The starting design is a helical minibinder of 79 residues, set against a host attachment protein from Rhodobacterales, possibly just one domain of it.

Target sequence: MVKLRKGAWIVVADGNKALLLRNLVEYPAPSFEVIAEQMPTVGADDLKPTDQSGRRADGGPNQKSAVAEPNWQQDARDRFAAELADLLYKRALKGAYDSLVLVASPKVLGALRPALHQEVARRVVAEIPKDLTNHPVPKLETLIKAEMDAM

Starting binder sequence: SFERREKVIDRYAEELKKKFGKHSLFKDAEDALFISFRIINETLEKLPLSEDEREKIVDEKLKKVYELLEKILKKYPNQ

Co-folded model of the target and the binder:
């Protein structure tokens, strides 16, 4: 069980947005305040190839993976992860939080984790490998408490 | 509150970016501003000060840090 501290930050992200929350009260009944909602500065659609003349689908050595992601989608996810990591780094340096919970799909966590500076990484107290971005804040309070209690 | 004092550091960081955002040492200077703010703010939290007093001291000390950084970046321009 990992207890969610007062003042802890929670990042709830998918590949297109991140909701930054702060827990306002000590365990056991979390109450989240929205700090910010982050969007990529360059959207995935802006990275998508728009000139189709002469271009074909990827046919490289990875064709055994029928779910192989196009490189522009991975690039978009990596760019957003880097932007989010930089935001978290600057806020850590300022002392805005001492503990951090990451809530995102395994793919997003996989992009985010290597992008985090050590000053951010050392503050991460929990990772919840679920995309919960489509829930209102009161539901997030319940879901995230349940996940952390089960740890 | 932290938010009032955070507006002070954000103002200095934006000024630094405006003047020196293309400087090769901009990121290091920005980090130094943020770390300085954290140390000053944590020290002031230990003192029986009003929020107005805390904000004023943060501003005063950050101005000195900013002026030092500005002097360094001007002395060693990018190329």

The binder's first two helices lie against a lysine-rich target helix and the loop that follows it. From the first helix, Phe2 rests on target Gly95 and Ala96, Glu3 forms a salt bridge with target Arg22, and Glu6 and Asp10 pair with target Lys94. From the second, Lys27 pairs with target Asp86, Glu30 pairs with target Lys90, and Asp31 hydrogen-bonds to target Tyr89. Binder Phe34, Ile35, Phe37 and Arg38 together cover target Leu93 and Lys94.

All structures and binding changes described here are computational predictions, and none has been observed experimentally. Every edit is in the binder, and each mutant is built on and compared with the current lead, the best design up to that point.

How does Ile9Gly/Phe37Asp/Arg38Asp fare against the starting design?

It ranks far lower, and no reliable bound structure emerges. All three original side chains touch target Lys94, Ile9 only lightly. Aspartates might seem suited to a lysine, but they probably cannot replace the packing along its carbon chain.

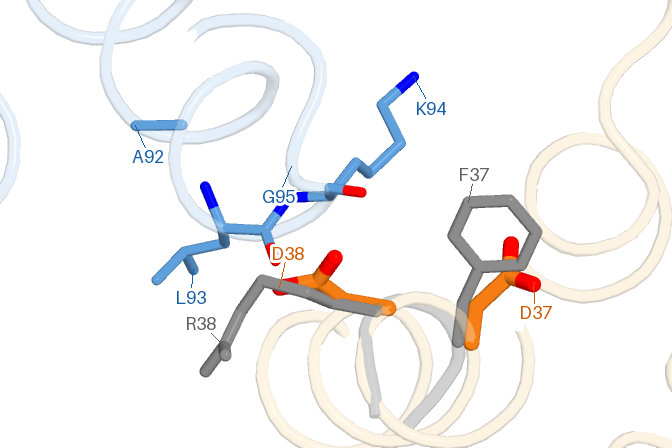
Arg38Asp and Phe37Asp overlaid on the earlier pose near target Leu93, Lys94 and Gly95, with old side chains gray, new ones orange and target residues blue. Each close-up shows one of several predicted models, with close polar atoms joined by dashes; the text goes by what most predictions agree on, which may be fewer bonds.

What does Tyr12Phe/Lys61Phe do?

The mutant ranks higher and becomes the current lead. Neither position, in the first and third helices respectively, holds a lasting contact with the target before or after. Elsewhere, binder Glu6 gains a salt bridge to target Arg91, while binder Glu3 comes near the like-charged target Glu33. Any benefit of the edits seems indirect.

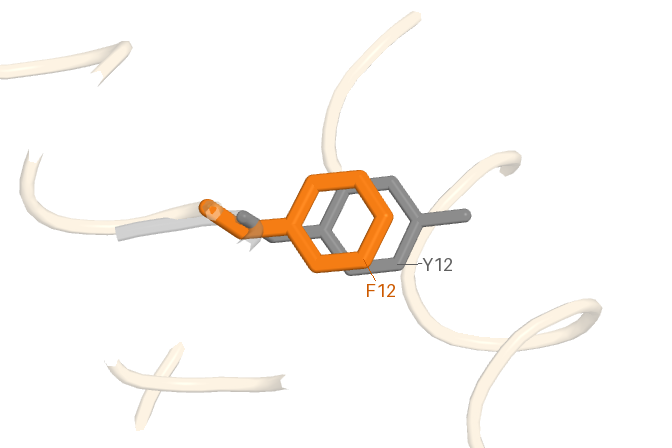
Tyr12Phe, with no target residue near enough to be drawn.

How does Phe2Glu/Asp31Leu/Phe37Asp compare?

It scores far below the current lead, and its placement is uncertain. Acids replace the rings that lie on target Lys94 and the adjoining loop, and leucine cannot make Asp31's hydrogen bond to target Tyr89. Any of these losses could contribute.

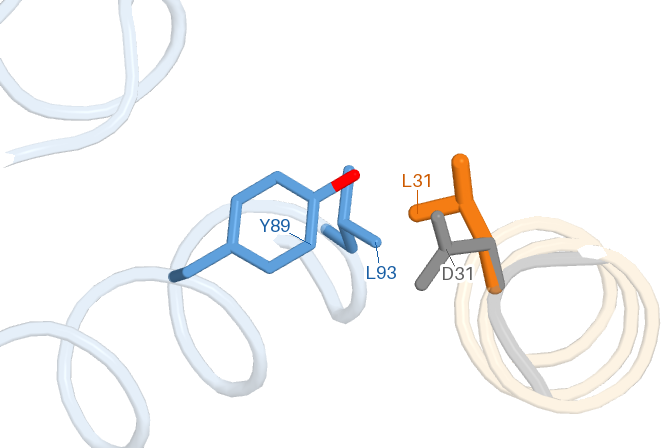
Asp31Leu overlaid on the earlier pose, beside target Tyr89 and Leu93.

What comes of Glu3Arg/Phe34Tyr/Ile35Val?

The combination is predicted to be highly damaging, leaving no dependable pose. Arginine puts a positive charge where Glu3 pairs with target Arg22. Tyrosine adds a hydroxyl to the ring lying across target Lys90, Leu93 and Lys94, and valine offers Leu93 less surface.

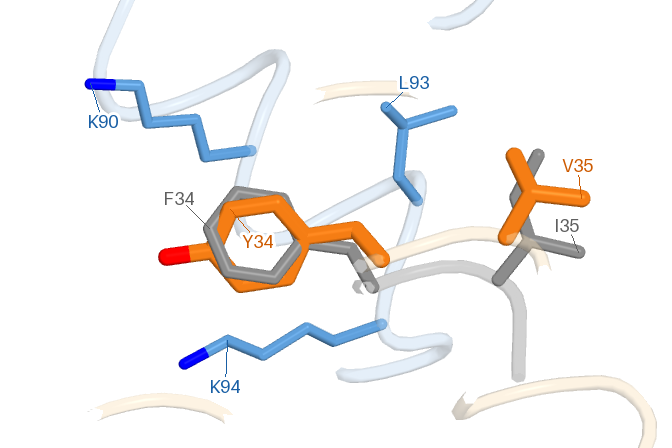
Phe34Tyr and Ile35Val with target Lys90, Leu93 and Lys94.

Where does Ile9Val/Arg38Gly/Glu42Lys land?

It ranks far higher and takes over as the current lead. Yet contact at these sites shrinks: Val9 only grazes target Lys94, and Gly38 gives up most of the arginine's packing and its hydrogen bond to the backbone of target Leu93. Position 42 has no persistent partner in either form. Removing a long, positive side chain beside a basic patch may ease the fit, though the gain cannot be assigned to one edit.

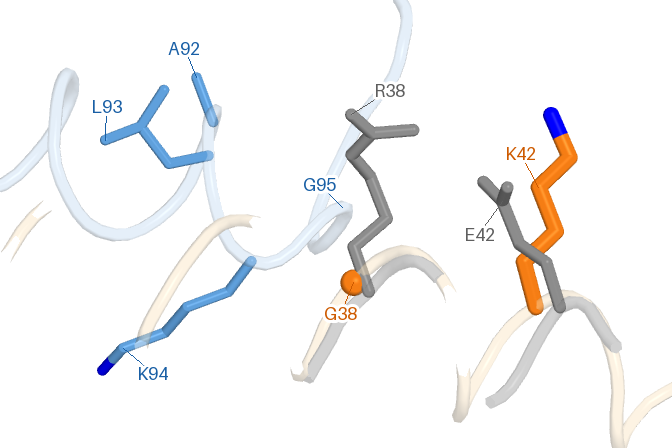
Arg38Gly and Glu42Lys near target Ala92, Leu93, Lys94 and Gly95.

What happens with Phe34Tyr/Phe37Lys/Gly38Leu?

This mutant scores far below the current lead and cannot be placed with confidence. Besides adding the hydroxyl at 34, it swaps a ring resting on target Lys94 for a like charge. Leucine may also crowd the spot where Gly38 skims target Leu93 and Lys94.

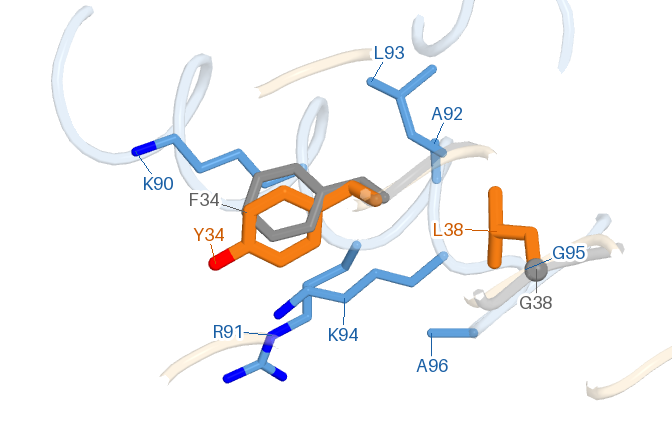
Phe34Tyr and Gly38Leu overlaid on the earlier pose, along the target stretch from Lys90 to Ala96.

What is the effect of Phe2His/Arg54Met/Lys64Pro?

It is predicted to be advantageous, and these edits carry forward in the current lead. His2 keeps the phenylalanine's packing on target Lys94, Gly95 and Ala96, and its polar ring adds hydrogen bonds to the backbone of Lys94 and Gly95. Positions 54 and 64, in the third helix, remain off the interface. Salt bridges also appear from binder Glu3 to target Arg91 and from binder Lys42 to target Asp98. Histidine is a plausible contributor, but it is not tested alone.

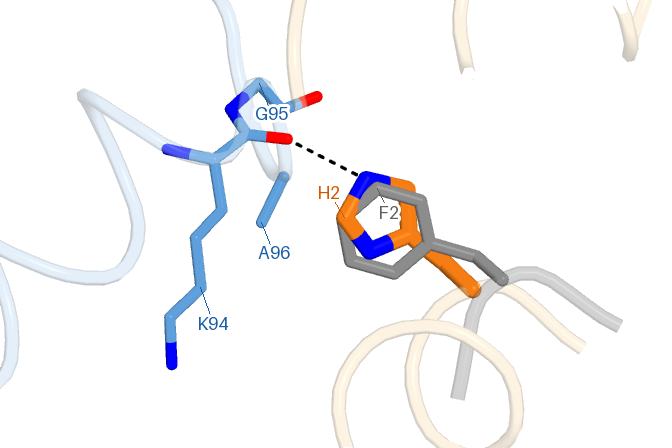
Phe2His beside target Lys94, Gly95 and Ala96.

How does Glu3Arg/Phe37Met perform?

It ranks lower. Met37 still lies against target Lys94, but Arg3 loses the glutamate's salt bridges to target Arg22 and Arg91 and its packing on target Ile35. Reversing the charge beside these arginines is the likelier cost.

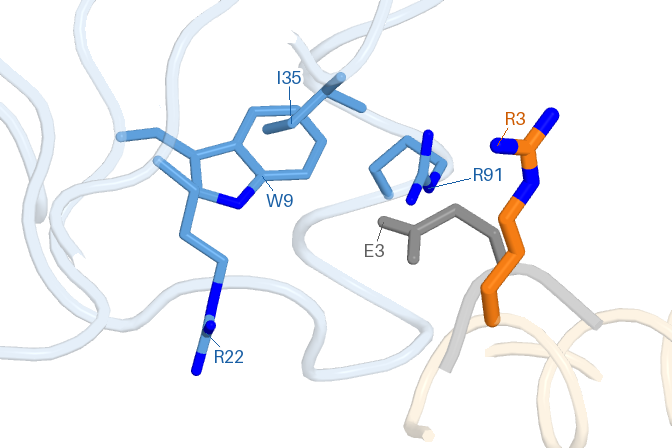
Glu3Arg with target Trp9, Arg22, Ile35 and Arg91.

What about Asp10Asn/Glu30Leu?

The pair is predicted to be very damaging, with no trustworthy complex. Asparagine lacks the charge that ties Asp10 to target Lys94. Glu30 by now only brushes target Lys90, but its charge may still suit this basic surface.

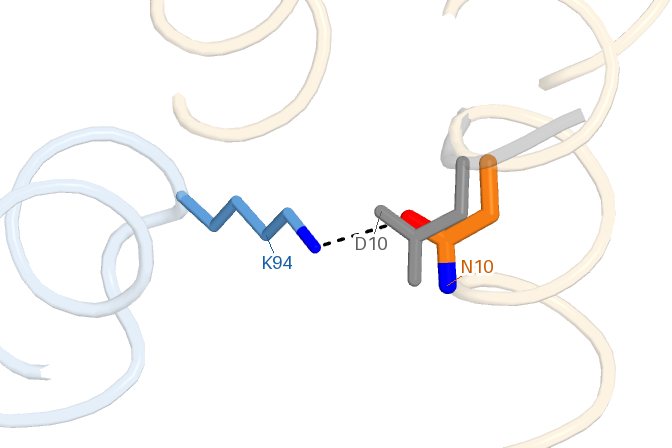
Asp10Asn beside target Lys94.

Where does His2Thr/Gly38Arg stand?

It scores far below the current lead. Thr2 loses the histidine's hold on the target loop. Arg38 packs against target Leu93, Lys94 and Gly95 but sits near target Arg123, where repulsion is plausible. Binder Glu3 also loses its salt bridges, and binder Glu6 its packing on target Arg91.

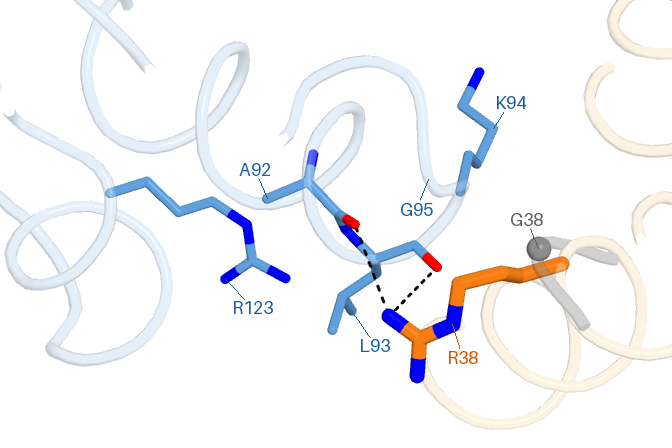
Gly38Arg with target Leu93, Lys94, Gly95 and Arg123.

What does Phe34Trp/Gly38Asp/Lys42Phe bring?

It ranks far lower, without a well-defined pose. Tryptophan may be too large for the phenylalanine's place across target Lys90, Leu93 and Lys94. Aspartate adds a side chain close to the target backbone, and Phe42 cannot pair with target Asp98 as lysine does.

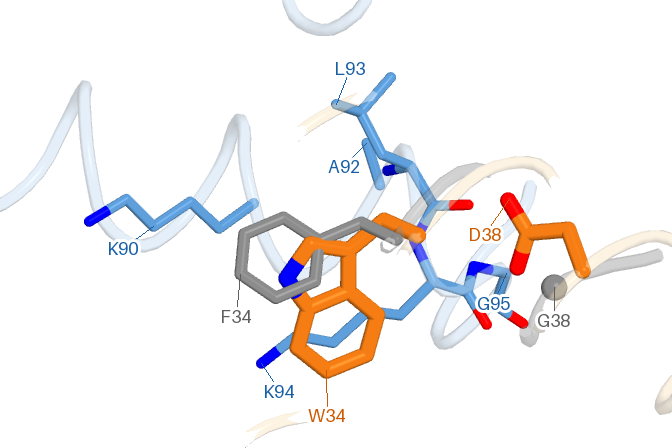
Phe34Trp and Gly38Asp overlaid on the earlier pose, near target Lys90, Leu93, Lys94 and Gly95.

How does Val9Ile/Glu30Trp/Gly38Phe turn out?

The prediction is severely damaging, and the binding position is unresolved. Val9, which now packs on target Lys94, grows only a little, while large rings replace residues that just skim the target. Crowding is a reasonable guess, since light contact need not mean spare room.

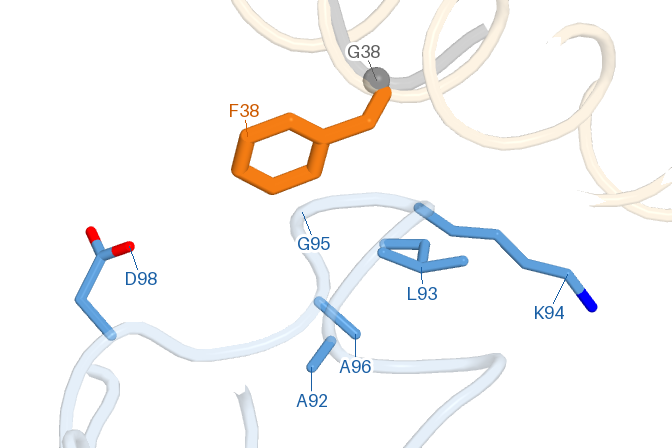
Gly38Phe overlaid on the earlier pose, near target Leu93, Lys94, Gly95, Ala96 and Asp98.

What follows from His2Phe/Asp10Gly/Phe37Ile?

The mutant ranks far lower. Phe2 touches only target Ala96 and makes no backbone hydrogen bonds, Gly10 gives up the salt bridge to target Lys94, and binder Glu3 parts from its arginines. Ile37 still packs on Lys94, and binder Asn41 gains a hydrogen bond to that residue's backbone, but these apparently do not compensate.

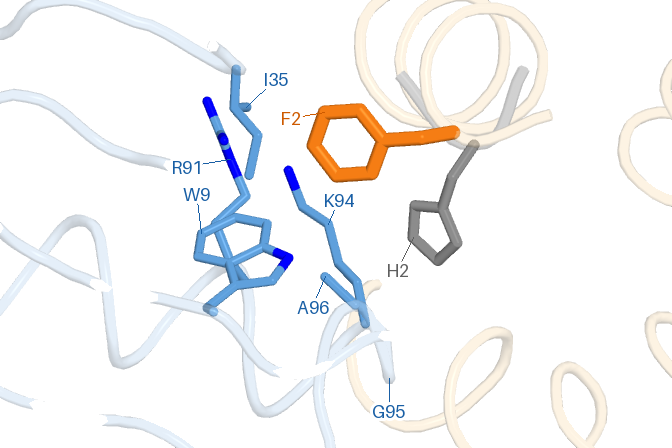
His2Phe with target Arg91, Lys94, Gly95 and Ala96 among its neighbours.

How does His2Asn/Glu30Gly do?

It scores far below the current lead, with no convincing placement. Asparagine can form hydrogen bonds, but may lack the reach and flat ring that histidine lays on the target loop. Glycine removes an acid near target Lys90 and could loosen the second helix.

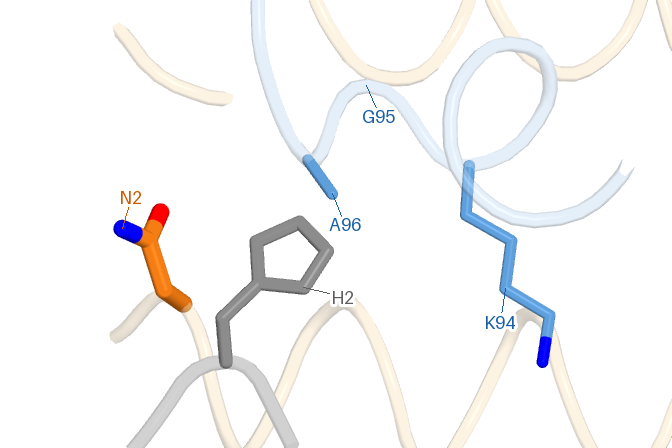
His2Asn beside target Lys94, Gly95 and Ala96.

What is the result of Asp10Asn/Phe34Met?

These edits are predicted to be strongly damaging. Asn10 still reaches target Lys94, but with a hydrogen bond in place of a salt bridge. Met34 covers target Leu93 and Lys94 but misses Lys90, and binder Glu3 loses target Arg91. Similar side chains seem to preserve only part of each interaction.

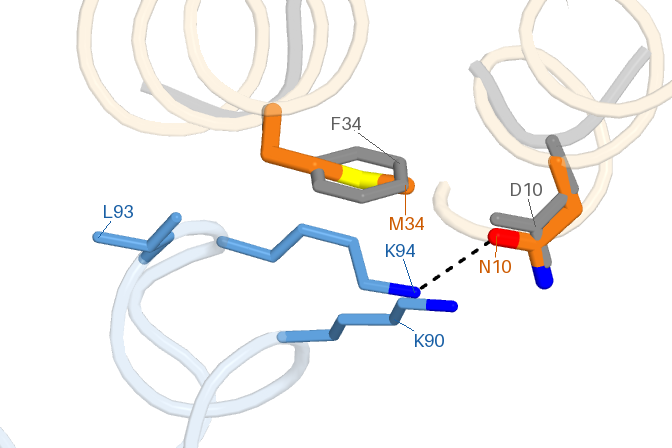
Phe34Met and Asp10Asn with target Lys90, Leu93 and Lys94.

Where does His2Phe/Glu3Asp/Lys18Arg fall?

It ranks lower. Phe2 keeps the loop packing without the hydrogen bonds. Asp3 retains the charge but loses steady contact with the target, probably because it is too short to reach the arginines. Position 18 stays off the interface, and binder Val9 stops packing on target Lys94.

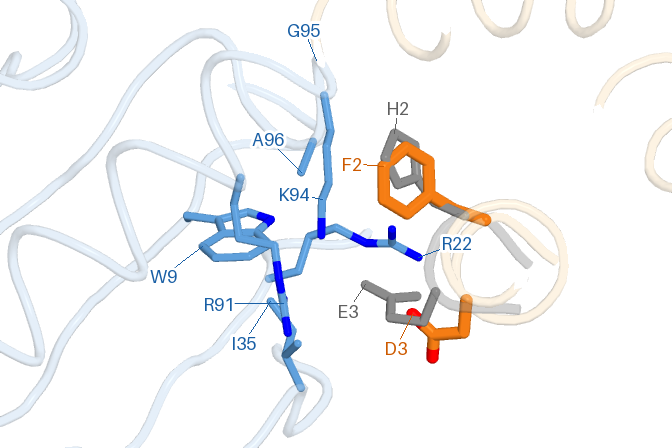
His2Phe and Glu3Asp with target Arg22, Arg91, Lys94, Gly95 and Ala96.

What happens with Glu30Leu/Phe34Tyr/Phe37Trp?

The mutant scores far below the current lead and yields no reliable arrangement. It removes the acid near target Lys90 and enlarges both rings that flank target Lys94. Aromatic character alone may not suffice, so shape probably matters too.

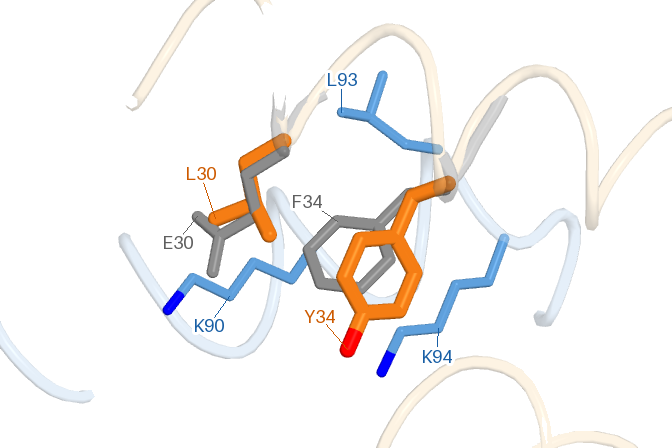
Phe34Tyr and Glu30Leu overlaid on the earlier pose, near target Lys90, Leu93 and Lys94.

How does Glu3Asn/Asp31Glu/Ile35Val compare?

It ranks far lower. Glu31 keeps the hydrogen bond to target Tyr89 and its packing, and binder Val35 still touches target Leu93. The visible losses are in the first helix: Asn3 loses the arginine pairings, and His2 loses its backbone hydrogen bonds and its packing on target Lys94. This suggests that Glu3 helps hold its neighbour in place.

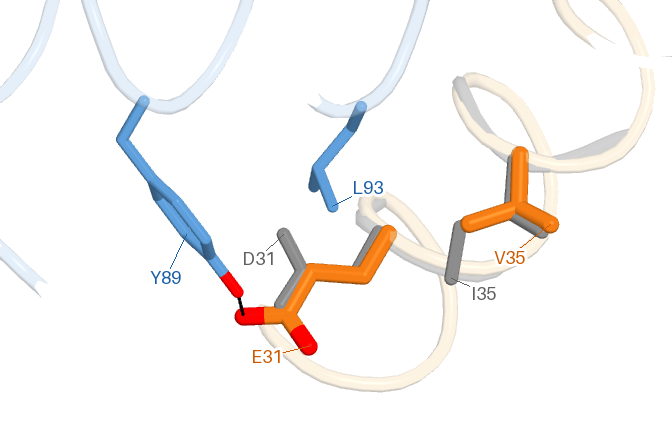
Asp31Glu and Ile35Val with target Tyr89 and Leu93.

What does Glu6Leu/Phe34Val/Phe37Ile do?

It is predicted to be highly damaging, and its pose is uncertain. Leucine cannot form Glu6's salt bridges to target Arg91 and Lys94, while the smaller, branched residues at 34 and 37 probably cover Lys94 less fully than the rings.

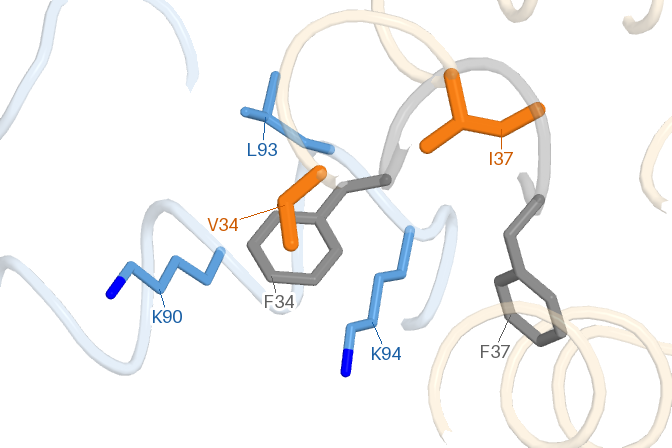
Phe34Val and Phe37Ile with target Lys90, Leu93 and Lys94.

The best design overall therefore carries Phe2His/Ile9Val/Tyr12Phe/Arg38Gly/Glu42Lys/Arg54Met/Lys61Phe/Lys64Pro. It ranks far higher than the starting design, and its interface is predicted with confidence.

Final binder sequence: SHERREKVVDRFAEELKKKFGKHSLFKDAEDALFISFGIINKTLEKLPLSEDEMEKIVDEFLKPVYELLEKILKKYPNQ

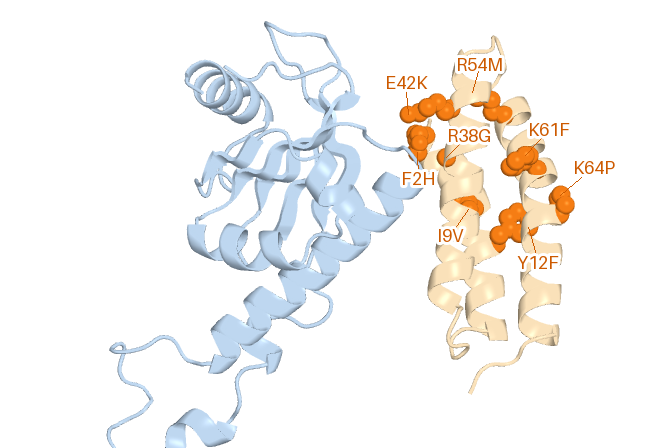
The final complex, with the target pale blue, the binder pale orange and side chains that differ from the start shown as orange spheres.

What does this target want from a binder?

The predictions favor surrounding target Lys94, with binder Glu6 and Asp10 meeting its charge and binder Val9, Phe34 and Phe37 packing against it. Binder Ile35 joins Phe34 on target Leu93. Around this centre, they favor histidine at 2 for the target loop's backbone, glutamate at 3 to reach target Arg22 and Arg91, an acid at 31 for target Tyr89, glycine at 38, and lysine at 42 opposite target Asp98.

They disfavor removing the acids at 3, 6, 10 or 30, shortening Glu3, replacing either central phenylalanine, and filling position 38. Because the edits always come in groups, these preferences are inferences from recurring patterns and contacts rather than the proven effects of single residues.